The target is a DUF2511 domain-containing protein from Streptomycetaceae, possibly a single domain of it: MAGHYDTDPRTVFKQEFTTWPFTVSSGRIRCALGKAVTFSANGQEYALNGLAKGQGYPEIDPIWRDDPNLGNGLKVDISEVLNAALAMCP

The starting binder is a 64-residue miniprotein: VNPYYRPSRDPRFRRLARRLRARVYVEKDVPGGLYFVEFADGSVQTENSRRRALLLLQALLRRR

In silico complex, binder last:
């Protein structure tokens, strides 16, 4: 059930980004209340920032790609997708 | 200056970030908030924890 505004989140694809951090090839970015931002894929909405984590959205770890160039369990940078989601915030 | 972030006060970053000519920021007033690392060339890397931000800086120094 949609909230006050039933506007769709923005669908984004791996090929739109220079650095794509997820194991899935597409998903939806959304600005939630209070500038919390999320990424949705496969029926799950994940937190992109700490504000969203504080609202109870799960961390992106299950879909977050390991960066083979960094090693040590370090993940691919999320900055580009995070900034795209923040740009949706009013 | 990004209104969502503040400079990290954690001294563990000071030497590592200085050697990389980087600045480390953290989500303002958010427990467990994101860490944002900005390098001198304008490039950025976002990490979801202090530990990963420290590991990132250490890994980059090993590559030099």
């Amino acid at each position: 059930m949609a909230g006050h505004y039933d506007t769709d989140p923005r669908t984004v694809f791996k090929q739109e980004f220079t650095t794509w951090p997820f194991t899935v090839s597409s998903g939806r970015i959304r600005c939630a209340l209070g500038k919390a931002v999320t990424f949705s894929a496969n029926g799950q909405e994940y937190a992109l920032n700490g504000l969203a984590k504080g609202q109870g959205y799960p961390e992106i770890d299950p879909i977050w790609r390991d960066d083979p160039n960094l090693g040590n369990g370090l993940k691919v940078d999320i900055s580009e997708v995070l900034n795209a989601a923040l740009a949706m915030c009013p | 200056v990004n209104p969502y972030y503040r400079p990290s006060r954690d001294p563990r970053f000071r030497r590592l970030a200085r050697r990389l000519r980087a600045r480390v920021y953290v989500e303002k007033d958010v427990p467990g908030g994101l860490y944002f690392v900005e390098f001198a060339d304008g490039s950025v890397q976002t990490e979801n924890s202090r530990r990963r931000a420290l590991l990132l800086l250490q890994a980059l120094l090993r590559r030099r």

The site spans the target's helical residues G50, L51, K53, I78, S79 and L82 and nearby loops carrying N49, D61, W64, L70 and D77. The binder meets it with its second and fourth strands, several loops and its second helix. All structures and binding effects described here are inferred by computation, not observed.

## Variant 1

The mutation is L to A at position 34, a binder loop residue that rests against the target's N49 and L82. This variant is predicted to come out far behind the starting design. No reliable bound arrangement emerges, probably because a lone methyl group cannot fill the space that leucine occupies.

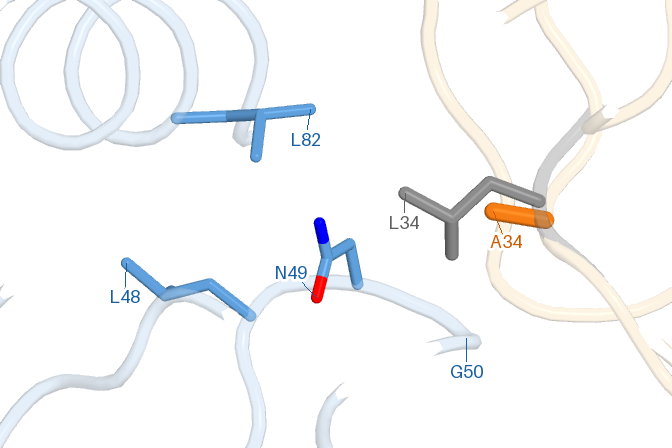
L to A at position 34 near target N49 and L82, with the old side chain gray, the new one orange and target residues blue. Throughout, dashed lines are the polar contacts of just the one model drawn; the text counts only contacts that most of the models share.

## Variant 2

Q to W at position 45 is paired with S to T at position 49. The binder's Q45, in strand 4, lies against target D77, while its loop residue S49 has no lasting contact. There is reason to expect much weaker binding. The complex cannot be modelled with confidence. The bulky indole may fit poorly beside D77, but the two effects cannot be separated.

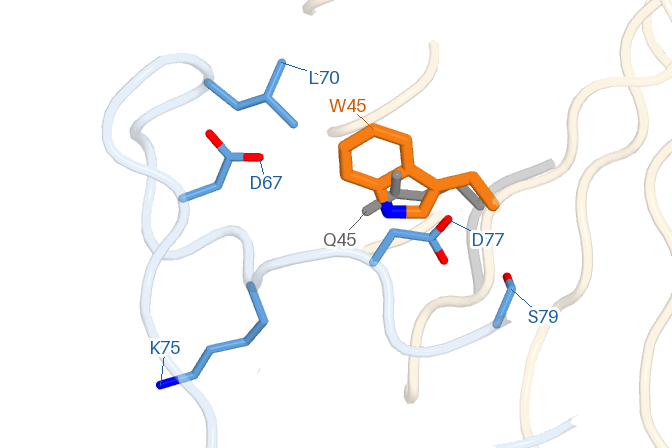
Q to W at position 45, near target K75, D77 and S79.

## Variant 3

Q to Y at position 45 again changes the neighbor of target D77, and L to H at position 60 changes a helix residue that grazes target L70. Predicted binding is weaker than in the starting design. Both new residues keep those contacts. Elsewhere, binder E27 and N48 gain hydrogen bonds to the target's L51 backbone and D61 respectively, but binder L34 leaves target L82. These mixed shifts do not clearly explain the loss.

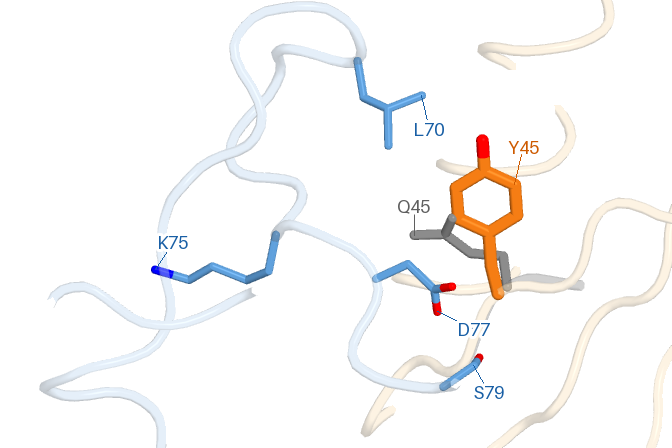
Q to Y at position 45, near target L70, D77 and S79.

## Variant 4

This variant combines E to Y at position 27 with R to A at position 63. Binder E27, in strand 2, hydrogen-bonds to the backbone of target G50, and helical R63 only brushes target N69 and L70. The likely result is a large loss in affinity. No dependable complex is found. A carboxylate suits the exposed backbone NH groups at the start of a helix, so losing E27 is the more plausible cause, though unproven.

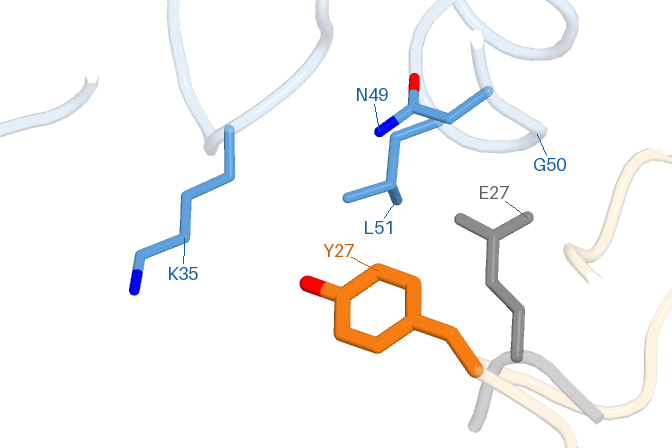
E to Y at position 27, near target N49, G50 and L51.

## Variant 5

L to M at position 34 comes with V to E at position 44. Binder L34 contacts target N49 and L82, while V44, in strand 4, scarcely reaches target D77 and S79. Swapping in both should leave a stronger binder, and this variant becomes the current lead. M34 keeps N49 but loses L82, while E44 lies against S79 and hydrogen-bonds to target N83. That polar contact may explain the gain, although neither mutation is tested alone.

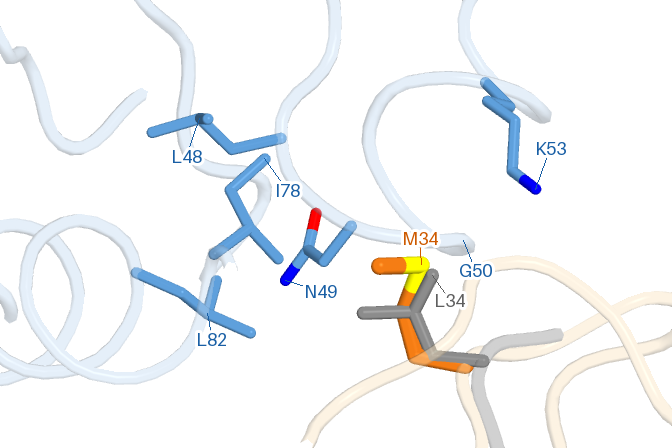
L to M at position 34, near target N49, I78 and L82.

## Variant 6

G to D at position 32 alters a binder loop residue whose backbone hydrogen-bonds to target K53. The variant is expected to come out about level with the current lead, which stays in place. D32 keeps that bond and adds a salt bridge to K53, but also approaches the target's negative E59. Attraction and repulsion may roughly cancel.

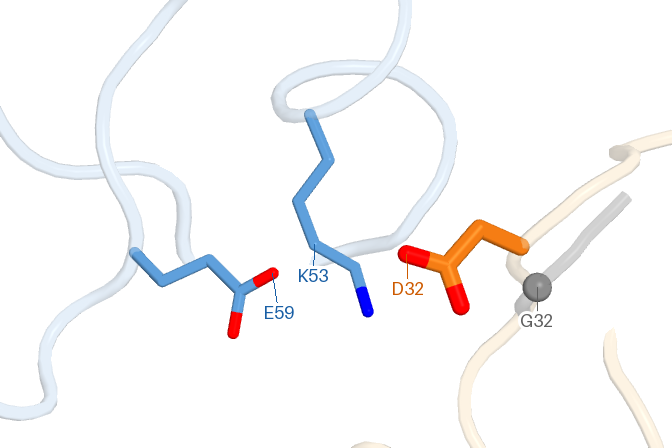
G to D at position 32, near target K53 and E59.

## Variant 7

E to D at position 27 accompanies L to I at position 56. Binder E27 bonds to the target's G50 backbone, and L56, in helix 2, rests on target L70. There is reason to expect far weaker binding. The binder's placement becomes uncertain. Aspartate may be too short to reach G50, or the β-branched isoleucine may suit the helix and L70 less well.

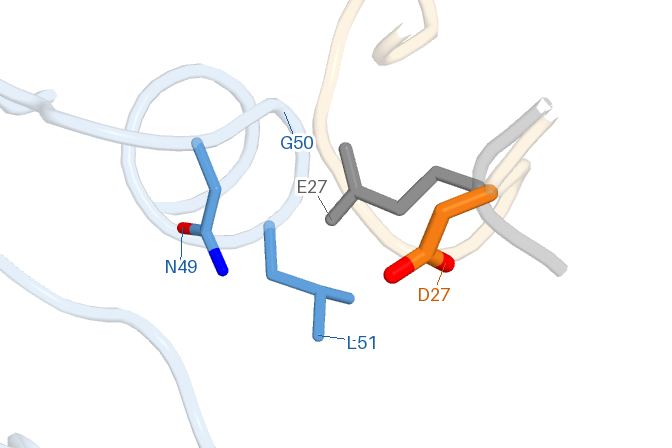
E to D at position 27, overlaid on the earlier design's pose near target N49, G50 and L51.

## Variant 8

E to F at position 44 replaces the binder glutamate that touches target S79 and hydrogen-bonds to N83. Modelled binding is much weaker than in the current lead. F44 still touches S79, but its ring cannot make the hydrogen bond, suggesting that this spot rewards a polar partner over bulk.

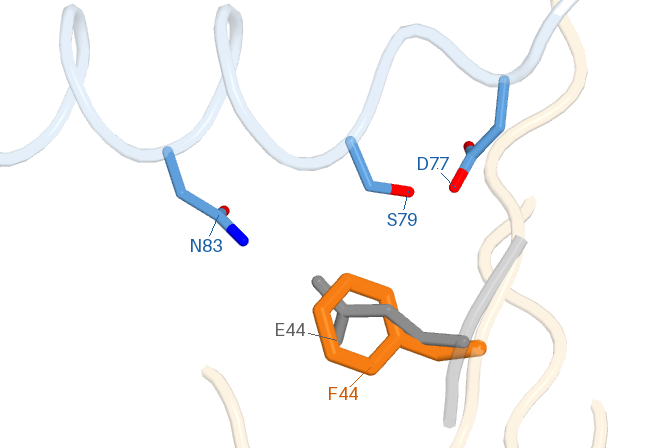
E to F at position 44, near target D77, S79 and N83.

## Variant 9

The mutation is T to N at position 46, in strand 4. Binder T46 makes backbone hydrogen bonds with target D77 and S79, a further hydrogen bond to S79, and close contact with I78 and S79. A large drop in affinity is predicted. N46 retains the hydrogen bonds but trades the I78 and S79 packing for target L82. Threonine's compact, branched shape probably matters.

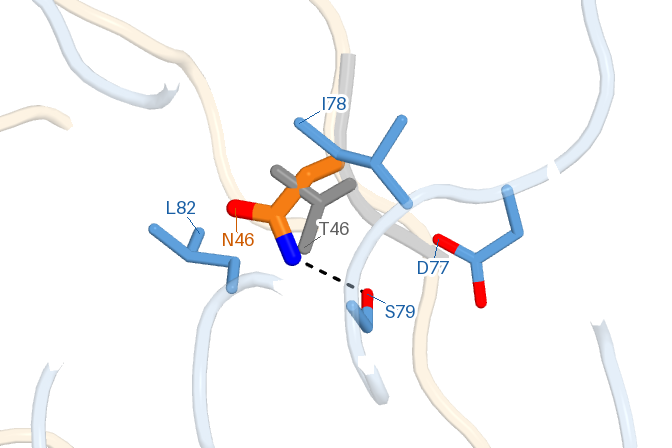
T to N at position 46, near target I78, S79 and L82.

## Variant 10

E to H at position 27 is combined with M to Y at position 34. Binder E27 bonds to the target's G50 backbone, and M34 lies against target N49. Together they are expected to leave a much poorer binder. No convincing bound structure results. Histidine lacks the carboxylate and tyrosine adds bulk, and this variant alone cannot tell which matters.

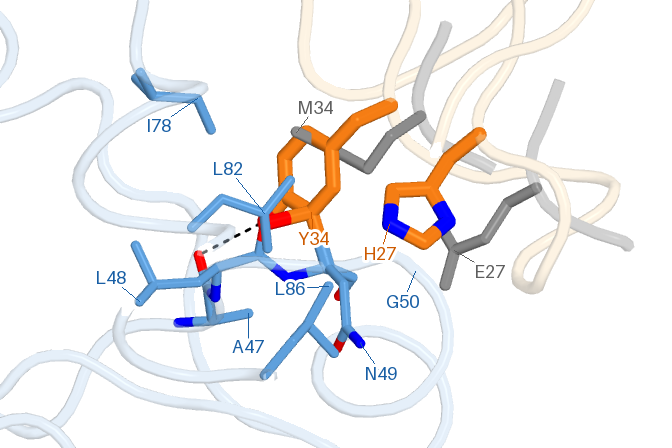
M to Y at position 34 and E to H at position 27, near target N49, G50 and I78.

## Variant 11

N to G at position 48 removes a binder loop side chain. In the current lead, N48 hydrogen-bonds to target D61, touches W64 and bonds through its backbone to K53. The variant should come out roughly level and is not carried forward. G48 keeps only the backbone bond, and binder R52 now sits near the like-charged target K75. The asparagine side chain apparently contributes little on balance.

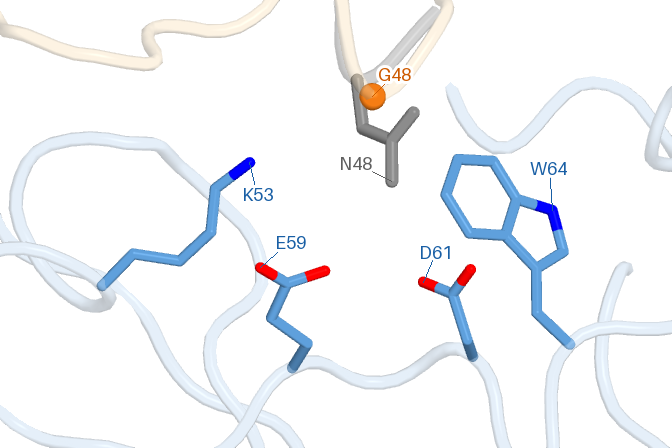
N to G at position 48, near target K53, D61 and W64.

## Variant 12

E to T at position 27 joins R to M at position 52. Binder E27 bonds to the target's G50 backbone, while R52, in helix 2, forms a salt bridge with target D61 and lies along K75. There is reason to expect a sharp weakening of binding. The model settles on no trustworthy complex. Both mutations remove a charged contact group, so either could be responsible.

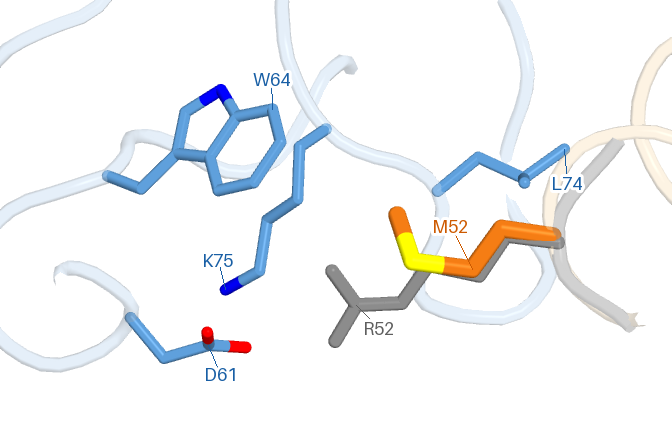
R to M at position 52, overlaid on the earlier design's pose near target D61, W64 and K75.

## Variant 13

R to A at position 52 is paired with L to R at position 55. Binder R52 contacts target D61 and K75, and helical L55 skims target N72 and L74. Predicted binding is far weaker than in the current lead. Both new residues merely graze L74. Losing the D61 salt bridge is a likely cause, consistent with variant 12, though R55 may also contribute.

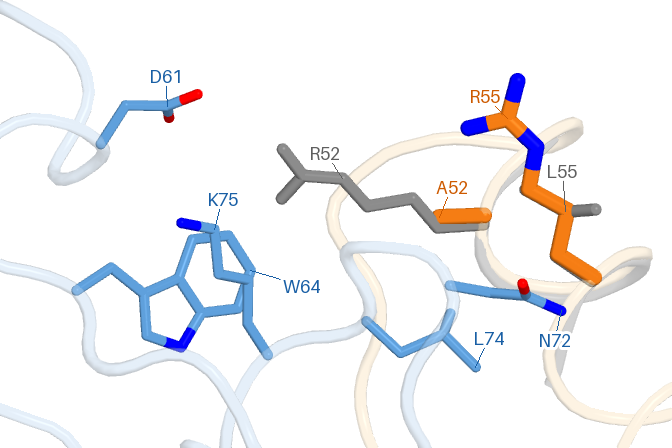
R to A at position 52 and L to R at position 55, near target D61, L74 and K75.

## Variant 14

T to S at position 46 removes a methyl group from the binder residue that hydrogen-bonds to target D77 and S79 and fits against I78 and S79. The forecast is a loss in affinity. S46 preserves the hydrogen bonds but not the packing, and a new contact between binder M34 and I78 evidently fails to compensate. As with asparagine, hydrogen bonding alone appears insufficient.

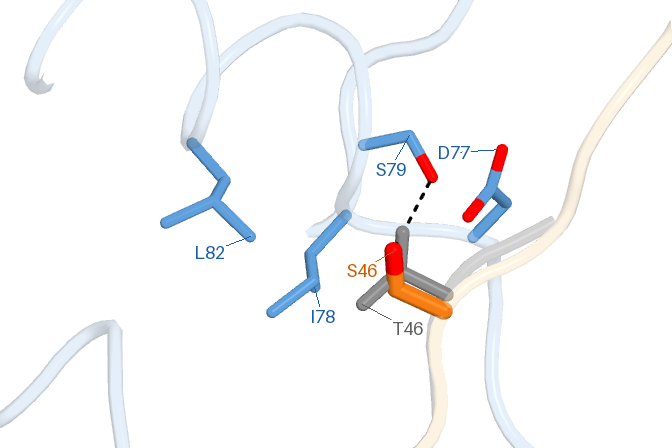
T to S at position 46, near target D77, I78 and S79.

## Variant 15

L to P at position 56 changes the binder helix residue resting on target L70. The swap should leave a far weaker binder. No bound arrangement is credible. Proline lacks the backbone NH that a helix needs, so it may distort helix 2 as well as remove the leucine contact.

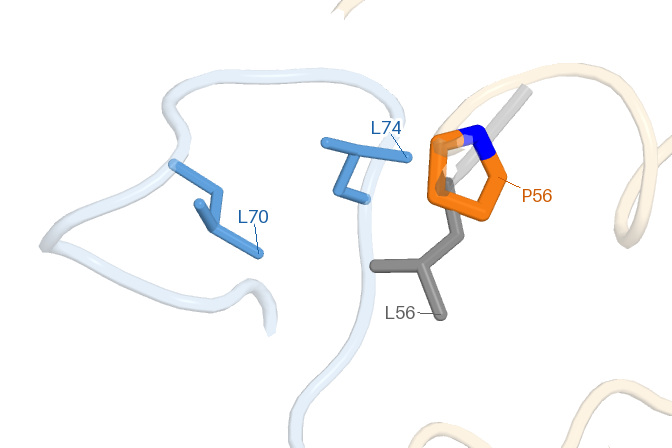
L to P at position 56, near target L70 and L74.

## Variant 16

E to R at position 47 reverses the charge of a binder residue in strand 4 that only grazes target L74. This variant is predicted to come out ahead and becomes the current lead. R47 forms a salt bridge with target D77, hydrogen-bonds to the K75 backbone and lies against W64. Binder M34 also gains target L48 and binder R52 gains W64, while N48 loses its backbone bond to K53. A long, positive side chain plausibly suits this acidic and aromatic patch.

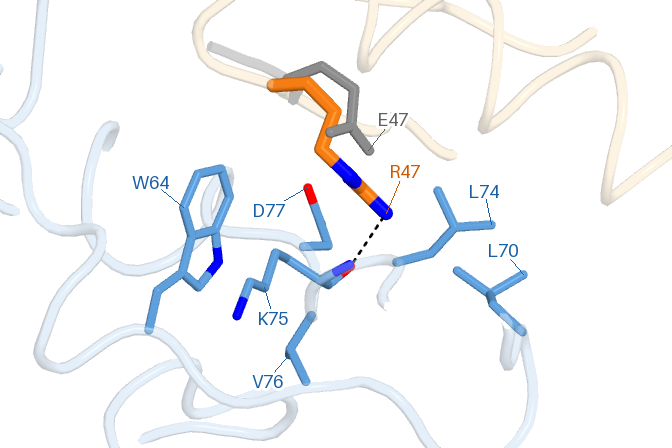
E to R at position 47, near target W64, K75 and D77.

## Variant 17

M to Y at position 34 is made alone, at a binder residue now touching target L48, N49 and I78. There is reason to expect stronger binding, and the variant becomes the current lead. Y34 keeps those contacts, adds target G50 and hydrogen-bonds to E59, while binder E27 gains contact with N49. The ring probably fills the space better, with its hydroxyl finding a partner. This points to histidine at position 27 as the problem in variant 10, although that variant also lacked R47.

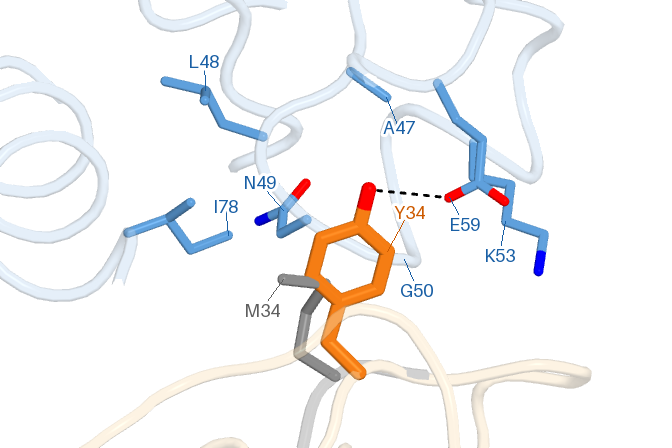
M to Y at position 34, near target L48, N49, G50, E59 and I78.

## The best design

Variant 17 is the best overall, with a confidently modelled interface and far stronger predicted binding than the start. It carries L to Y at position 34, V to E at position 44 and E to R at position 47.

Its sequence is: VNPYYRPSRDPRFRRLARRLRARVYVEKDVPGGYYFVEFADGSEQTRNSRRRALLLLQALLRRR

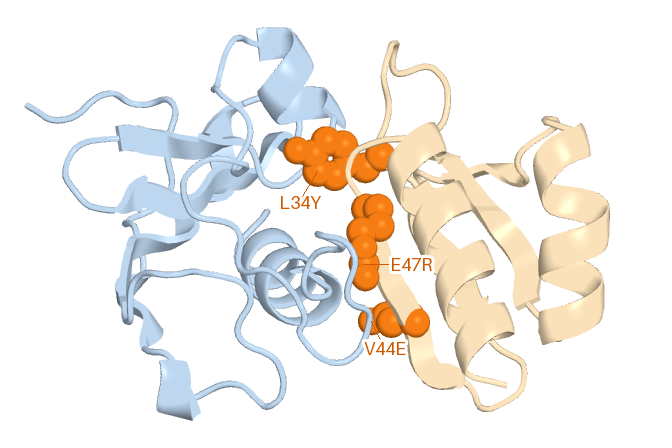
The final complex, with the target pale blue, the binder pale orange and side chains that differ from the start as orange spheres.

The predictions favor a binder whose fourth strand runs along the target's D77 to S79. This calls for a hydrogen-bonding glutamate at position 44 facing N83, threonine at 46 fitted against I78, and arginine at 47 reaching D77 and W64. Position 34 favors a large side chain, with tyrosine, which also bonds to target E59, the best of those tried.

The predictions also support keeping binder E27 against the target's G50 backbone, R52 opposite D61 and L56 on L70, although most evidence for these comes from paired mutations. Positions 32 and 48 appear more tolerant. They argue against alanine at 34, phenylalanine at 44, serine or asparagine at 46, proline at 56 and, less certainly, aromatic residues at 45.